Reshaping a minibinder for a ChrR-like cupin domain

The target was a ChrR-like cupin domain-containing protein from Roseovarius: MSDPFQPTRGVTTLDRPASGTAYLNQSSVDWQETGTTGFETKPLYQSASGEMTMLMKIAPGAVSEAHAHDTVEEIYVLEGSFFDDENSYEAGDLIIRAPGAVHTAGSKSGALVLLKFSPA

The starting design was a helical minibinder of 94 residues: RTLAELVRRRLRRLAREYRDERAFLRAAYRLMRELARAPDEEVERLEGEDRELARKFKRAVREAREEGMLNYLQVELAFGRVAARAWRAVRREQ

In silico complex, binder last:
Amino acid sequence: MSDPFQPTRGVTTLDRPASGTAYLNQSSVDWQETGTTGFETKPLYQSASGEMTMLMKIAPGAVSEAHAHDTVEEIYVLEGSFFDDENSYEAGDLIIRAPGAVHTAGSKSGALVLLKFSPA
Amino acid sequence: RTLAELVRRRLRRLAREYRDERAFLRAAYRLMRELARAPDEEVERLEGEDRELARKFKRAVREAREEGMLNYLQVELAFGRVAARAWRAVRREQ
Repeated sequence: MSDPFQPTRGVTTLDRPASGTAYLNQSSVDWQETGTTGFETKPLYQSASGEMTMLMKIAPGAVSEAHAHDTVEEIYVLEGSFFDDENSYEAGDLIIRAPGAVHTAGSKSGALVLLKFSPA
Repeated sequence: RTLAELVRRRLRRLAREYRDERAFLRAAYRLMRELARAPDEEVERLEGEDRELARKFKRAVREAREEGMLNYLQVELAFGRVAARAWRAVRREQ
């Protein structure tokens, strides 16, 4: 029986460059399952300080259970529509969540969003 | 006892204090943050299962962060899933 709290191998992403510029094209990254049906992510960047950037794809009709994060979460809607407990959002909308904000996430028609997590 | 069993039991105990699921979840995530951040000296003053839980959870968080901050995100999501199940289990008992 797997322990849901056991760490898995690290995921290779961009790291903070010591100088200059680092880049990647998201097409070089595979979609990964999240443990929540209909939600997949592409991890793109993480830093030792706890910054994280990823894409998230939400299948039509998918809704997550309520959860919260220990960090500031920014969500920018790239394509489709995205909703939480309070609102519906469209492409071009930016959502910012305080640490500890309990929320659901979902989409009626499917969505692609950019997620940024920042240490508080 | 496994960390998952300790978390489940603690969250079931917490769930019995609430009538509203959202209020319970807010409290559950406050507990998660407190467990992850408790200074070692405070952990060692706890007793029984509470101390065992705090020790194991702090270790799991440390190990997840050493593998990468994305693993800590997975711990947060797993905690939420266990909390949701604990809530449902307590409601079925009552």

The site was made largely of loops. Near the target's N-terminus, Phe5 lay among binder residues Leu3, Ala4, Val7, Phe57, Val75, Ala78, Phe79 and Val82. The start of binder helix 5 set Met69, Leu70 and Leu73 against target strands bearing Pro43, Gln46, Met52, Met54 and Phe117. A more polar target loop, running from Glu65 to Asp70, faced binder helices 2, 4 and 5.

All structures and effects on binding were computed, not measured, with each outcome resting on a model's assessment of the interface. Every round began from the incumbent, the best design so far, and was judged against it.

In round 1, introducing Arg65→Gly was predicted to lower binding. The arginine, on binder helix 4, had formed a salt bridge with target Asp70, whereas glycine made no lasting contact. Both the lost charge pair and glycine's tendency to loosen helices may have contributed.

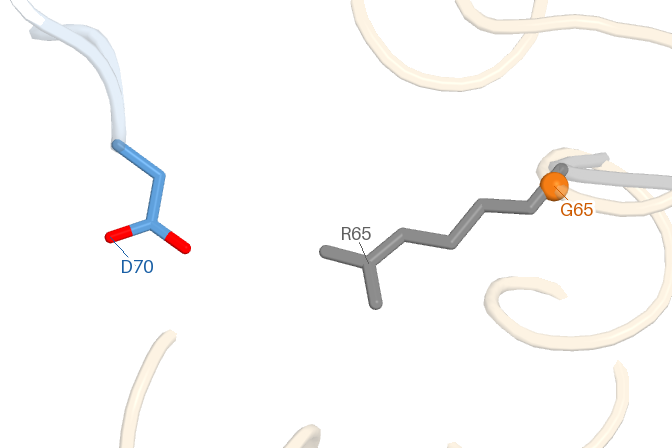
Arg65→Gly beside target Asp70, with the old side chain in gray, the new residue in orange and the target in blue. In every panel, a dashed line is a polar contact in that particular model; a bond that most other predictions lack is treated as absent in the text.

The computed binding verdict on round 2, Arg33→Lys in helix 2, was unfavorable. Arginine had formed a salt bridge with target Asp70, but lysine only grazed it. Positive charge alone seemed insufficient, perhaps because lysine lacks the reach and broad hydrogen-bonding group of arginine.

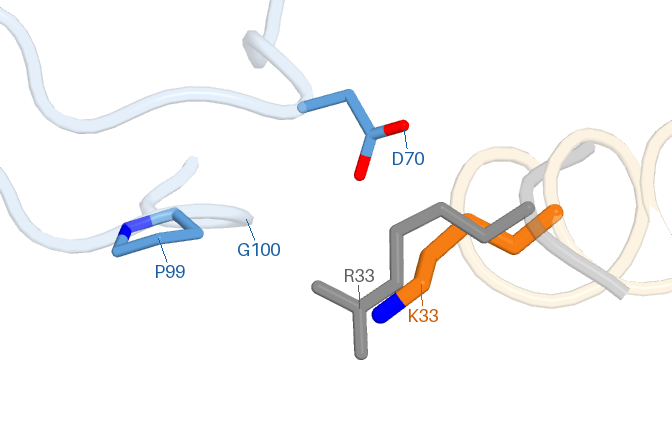
Arg33→Lys with target Asp70, Pro99 and Gly100.

For round 3, the model suggested that Leu73→Met hindered recognition of the target. This helix 5 position kept target Met54 and Phe117 as neighbors but exchanged His69 for Met52. Both side chains are hydrophobic, so branched leucine may simply have fitted better than flexible methionine.

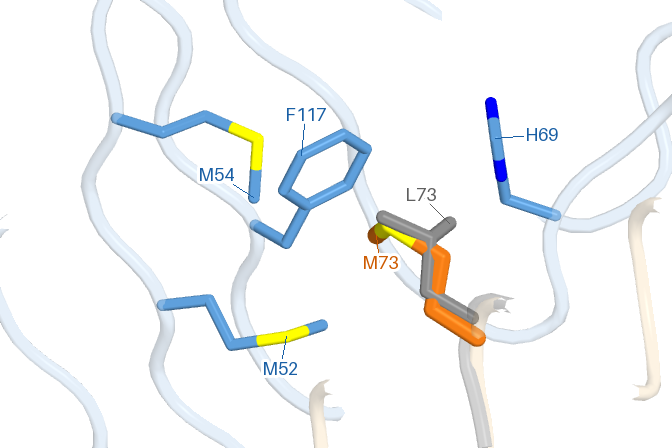
Leu73→Met among target Met52, Met54, His69 and Phe117.

Introducing Glu76→Gly in round 4 lowered predicted binding. From helix 5, the glutamate had rested against target His69 and hydrogen-bonded to both that residue and the backbone of Asp70. Glycine surrendered these interactions, which apparently mattered more than any repulsion between the two acids.

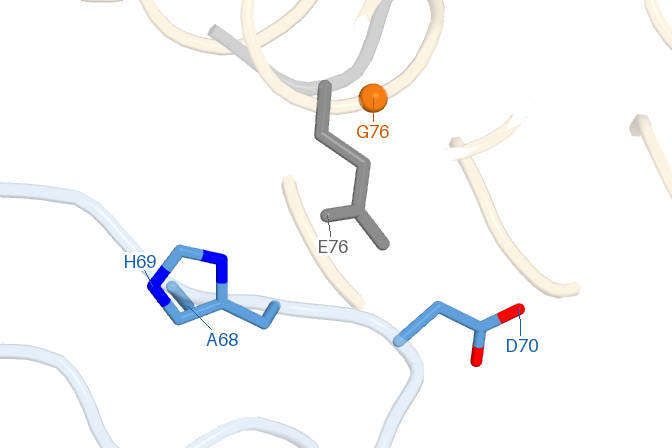
Glu76→Gly opposite target Ala68, His69 and Asp70.

The verdict on round 5, Val7→Met + Leu70→Met, was that modelled binding held steady. Binder Met7 in helix 1 touched target Phe5 as valine had. Binder Met70 kept leucine's contacts and also reached target Val11 and Met54, while binder Ala4 slipped away from Phe5. The longer hydrophobic side chains seemed tolerated together, but were not retained.

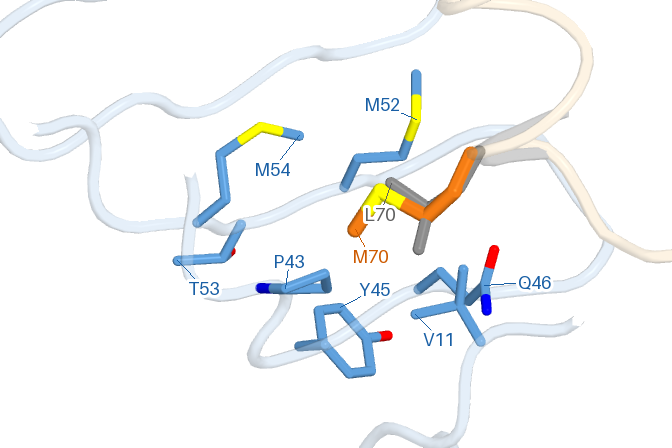
Leu70→Met amid target residues including Val11, Pro43, Gln46, Met52 and Met54.

In round 6, the model indicated that Glu63→Trp had little effect on recognition. The helix 4 glutamate had only brushed target Pro7, whereas tryptophan lay against Gln6 and Pro7. Binder Leu70 meanwhile lost target Met52. Covering more of this loop brought no evident net benefit, and the incumbent stayed.

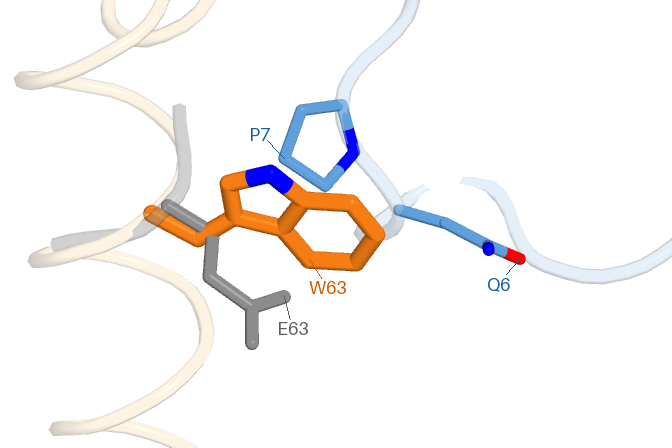
Glu63→Trp beside target Gln6 and Pro7.

Round 7 introduced Leu70→Gly + Glu76→Gln, which was predicted to weaken binding. Glycine preserved the backbone hydrogen bond to target Gln46 but lost the packing against Pro43, Gln46 and Met52. Glutamine still touched target His69 without hydrogen-bonding to it, and added a hydrogen bond to Asp70. Lost hydrophobic packing was a plausible cause, although the two effects could not be separated.

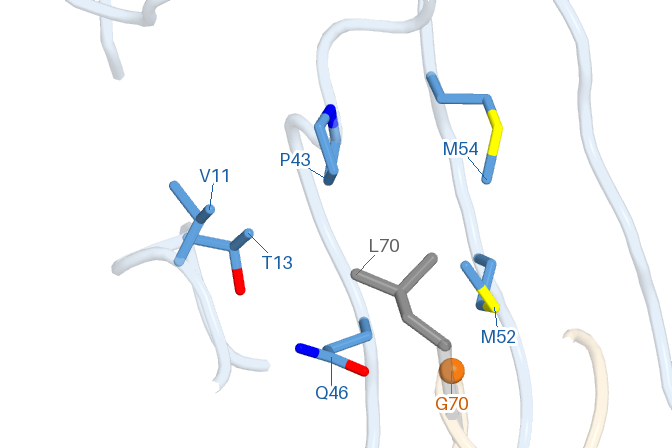
Leu70→Gly with target Val11, Thr13, Pro43, Gln46, Met52 and Met54.

For Arg33→Leu in round 8, the computed verdict was weaker binding. Leucine still lay against target Asp70 but could not form arginine's salt bridge. A hydrocarbon side chain was probably a poor partner for a carboxylate.

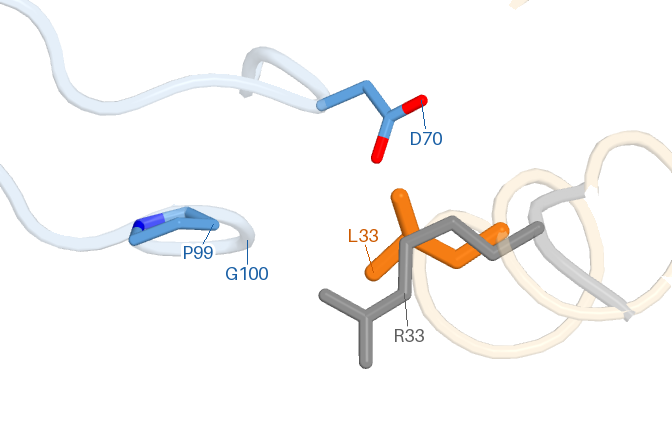
Arg33→Leu near target Asp70, Pro99 and Gly100.

The model suggested that Glu63→Ala, in round 9, left recognition much as it was. Alanine settled against target Pro7, which glutamate had scarcely reached. With small and large replacements faring alike, the position appeared to contribute little, and glutamate was kept.

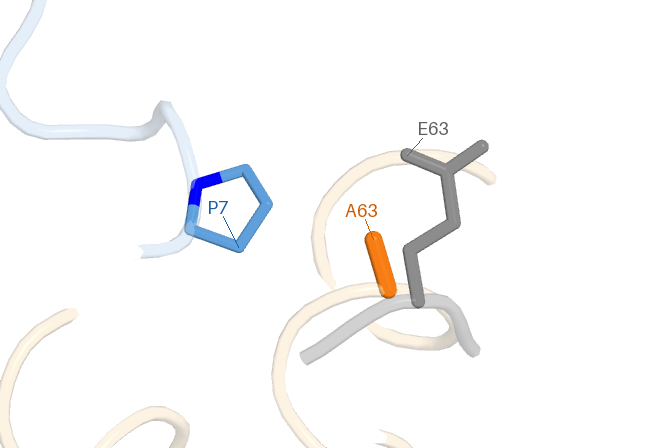
Glu63→Ala next to target Pro7.

In round 10, introducing Arg33→Asn + Ala78→Phe reduced predicted binding. Asparagine touched target Asp70 without a salt bridge, while phenylalanine on helix 5 met the same target residues as alanine, Pro4 and Phe5. A new salt bridge from binder Glu67 to target Arg9 did not compensate. The result matched the earlier losses at position 33, but crowding by the ring could also have contributed.

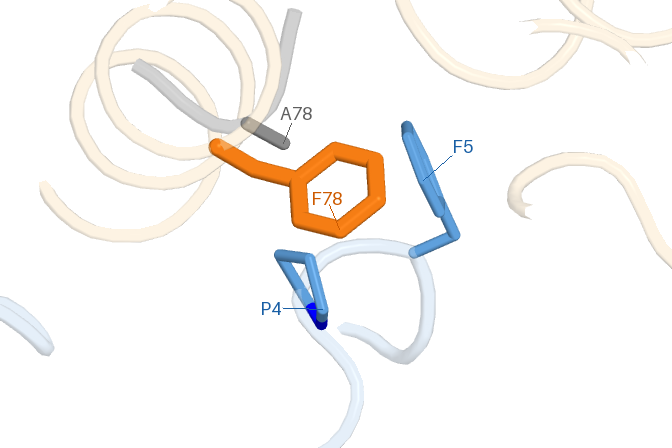
Ala78→Phe against target Pro4 and Phe5.

The verdict on Tyr29→Met in round 11 was that modelled binding worsened. The helix 2 tyrosine had spanned target His67 and Ala68, whereas methionine touched only Ala68. Binder Asn71 also lost a hydrogen bond to target Thr8. A broad aromatic ring may have covered the histidine-bearing loop better than a narrow chain.

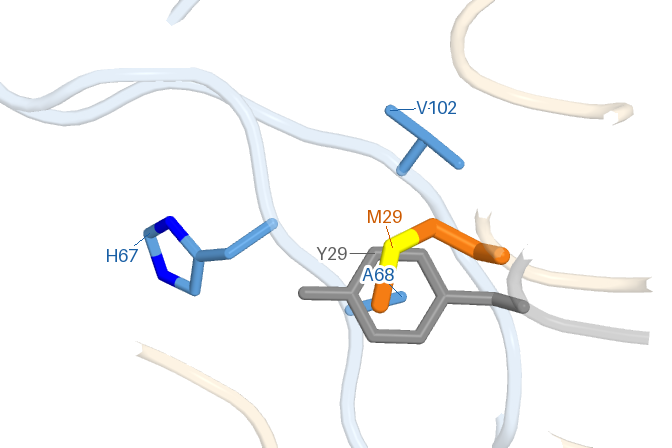
Tyr29→Met with target His67, Ala68 and Val102.

In round 12, the model indicated that Phe79→Asp severely hindered recognition. The helix 5 phenylalanine had belonged to the hydrophobic cluster around target Phe5. The variant could not be placed reliably on the target, so its contacts were unknown. Burying a charge is costly, and aspartate may have disrupted the cluster or the binder's own fold.

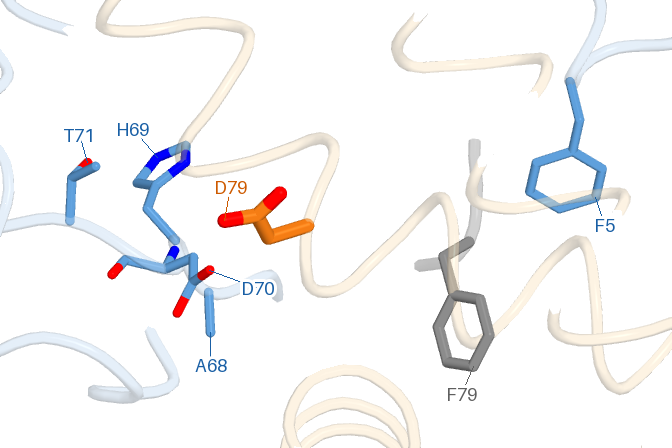
Phe79→Asp, overlaid on the earlier design's pose, with target Phe5, Ala68, His69, Asp70 and Thr71.

Introducing Arg8→Glu in round 13 was predicted to raise binding. Neither residue at this helix 1 position stayed in contact with the target. Elsewhere, binder Asn71 gained target Pro7 and binder Leu73 lost target Met54, shifts that did not clearly explain the gain. Better charge balance in an arginine-rich helix was one possibility. The variant became the incumbent.

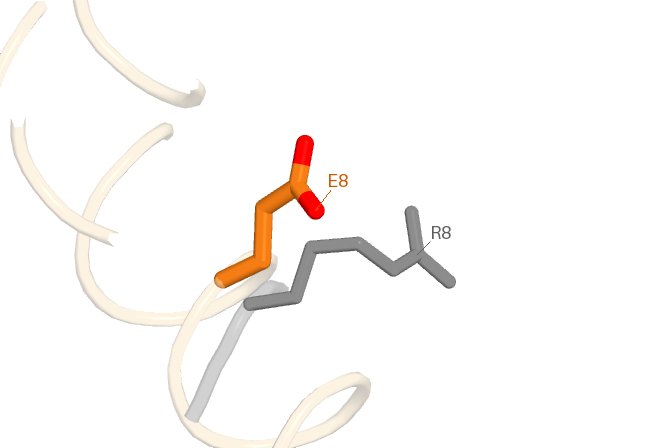
Arg8→Glu, with no target residue near enough to be shown.

The computed verdict on round 14, Gly80→Phe, was improved binding. Glycine on helix 5 had hardly reached target Ala66, whereas the ring lay against His67 and Ala68. Binder Tyr29 shifted from target His67 to Gly100 and Asp70, hydrogen-bonding to the latter, while binder Arg65 lost its salt bridge. Phenylalanine probably filled vacant space and may also have steadied the helix. It was carried forward with Glu8.

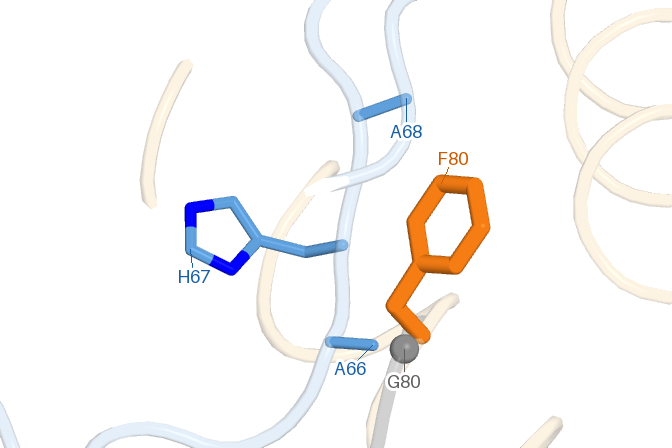
Gly80→Phe beside target Ala66, His67 and Ala68.

Round 15 repeated Arg33→Lys on the new incumbent, and the model suggested that it impaired recognition. By then the arginine rested against target Asp70 without a salt bridge, yet lysine again made only glancing contact. Arginine's reach and shape therefore seemed to matter in addition to its charge.

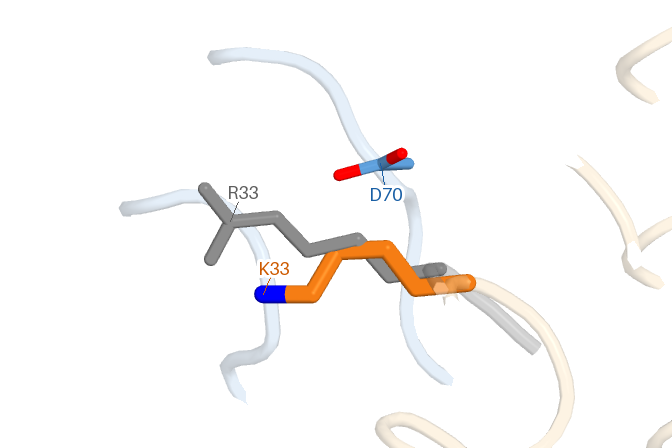
Arg33→Lys facing target Asp70.

In round 16, introducing Glu34→Arg + Gln74→Leu raised predicted binding. Position 34 on helix 2 had no persistent target contact before or after. On helix 5, glutamine had merely skimmed target Pro4, whereas leucine nestled against Pro7, Arg9 and Thr34. Binder Leu70 gained target Arg9 and Thr41, giving up Met52 and its backbone hydrogen bond to Gln46. Leucine plausibly suited the nonpolar parts of its new neighbors, but neither substitution was tested alone. Both entered the incumbent.

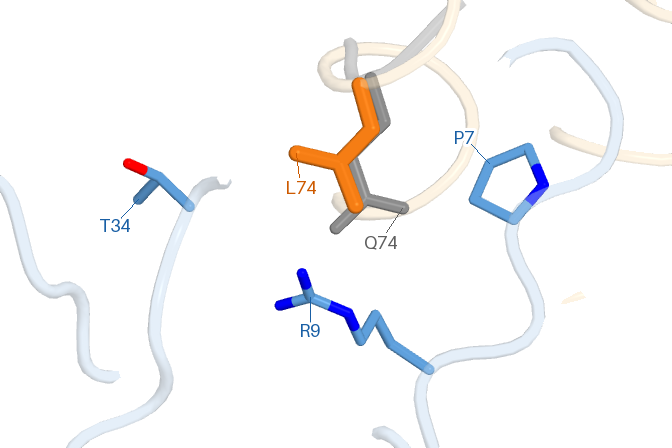
Gln74→Leu among target Pro7, Arg9 and Thr34.

For Val7→Arg in round 17, the computed verdict was far weaker binding. Arginine failed to keep valine's contact with target Phe5, and binder Leu3 and Phe57 lost that ring too. Since methionine had been tolerated here in a paired substitution, charge in a hydrophobic pocket was a likelier cause than length alone.

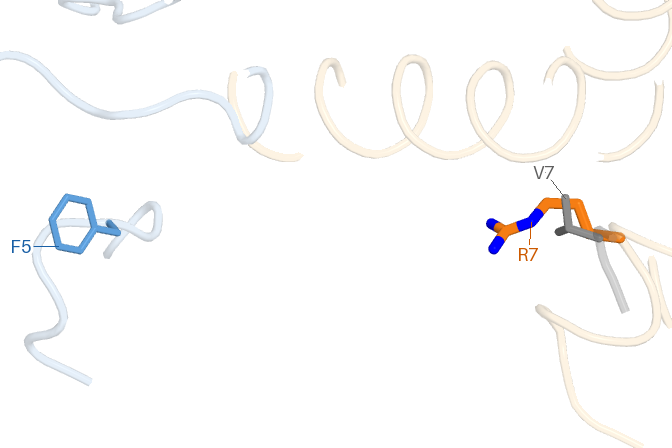
Val7→Arg near target Phe5.

In round 18, the model suggested that Arg37→Ala hindered recognition. In the incumbent, this helix 2 arginine formed a salt bridge with target Asp70. Short, neutral alanine made no lasting contact, which again pointed to the value of a positive partner for that aspartate.

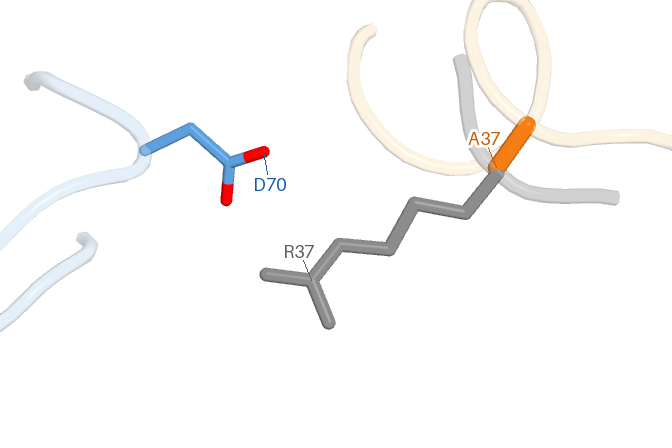
Arg37→Ala opposite target Asp70.

Introducing Glu63→Thr in round 19 was predicted to leave binding intact. Glutamate had only brushed target Gln6, and threonine had no regular target partner. Like tryptophan and alanine before it, threonine suggested a permissive position at the edge of the interface, and it was not retained.

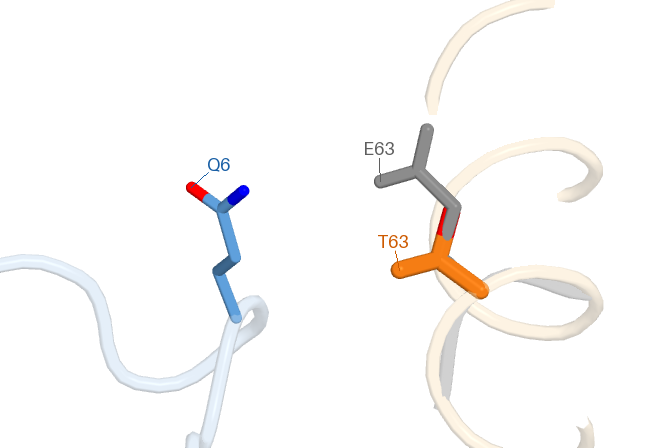
Glu63→Thr near target Gln6.

The best design overall carried Arg8→Glu + Glu34→Arg + Gln74→Leu + Gly80→Phe. Its interface was modelled with confidence, and its predicted binding was far better than that of the starting design.

Its sequence was: RTLAELVERRLRRLAREYRDERAFLRAAYRLMRRLARAPDEEVERLEGEDRELARKFKRAVREAREEGMLNYLLVELAFFRVAARAWRAVRREQ

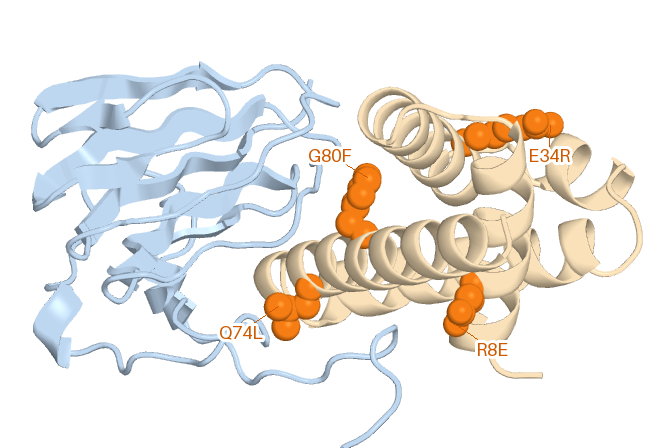
The final complex, with the target in pale blue, the binder in pale orange and the side chains that differ from the start as orange spheres.

The predictions favored a hydrophobic pocket for target Phe5, lined in the final binder by Leu3, Ala4, Val7, Phe57, Val75, Ala78 and Val82, with Phe79 preserved nearby. Against the target's strands and adjoining loops, they favored nonpolar side chains at binder Met69, Leu70 and Leu73, together with Leu74, whose benefit was seen only alongside Arg34. Binder Asn71 added hydrogen bonds to the backbone of target Thr8 and Arg9.

Along the target loop from His67 to Asp70, the preferred binder had aromatic rings at positions 29 and 80, a hydrogen-bonding glutamate at 76 and arginines at 33 and 37. Binder Arg22 and Arg88 formed salt bridges with target Asp85 and Glu65, respectively, but were never varied. Away from the interface, glutamate was preferred to arginine at binder position 8, while peripheral position 63 accepted every replacement tried. The predictions argued against glycine at binder positions 65 and 76, methionine at 29 and 73, shorter substitutes for the arginines facing target Asp70 and, above all, a charge at binder position 7 or 79, beside target Phe5.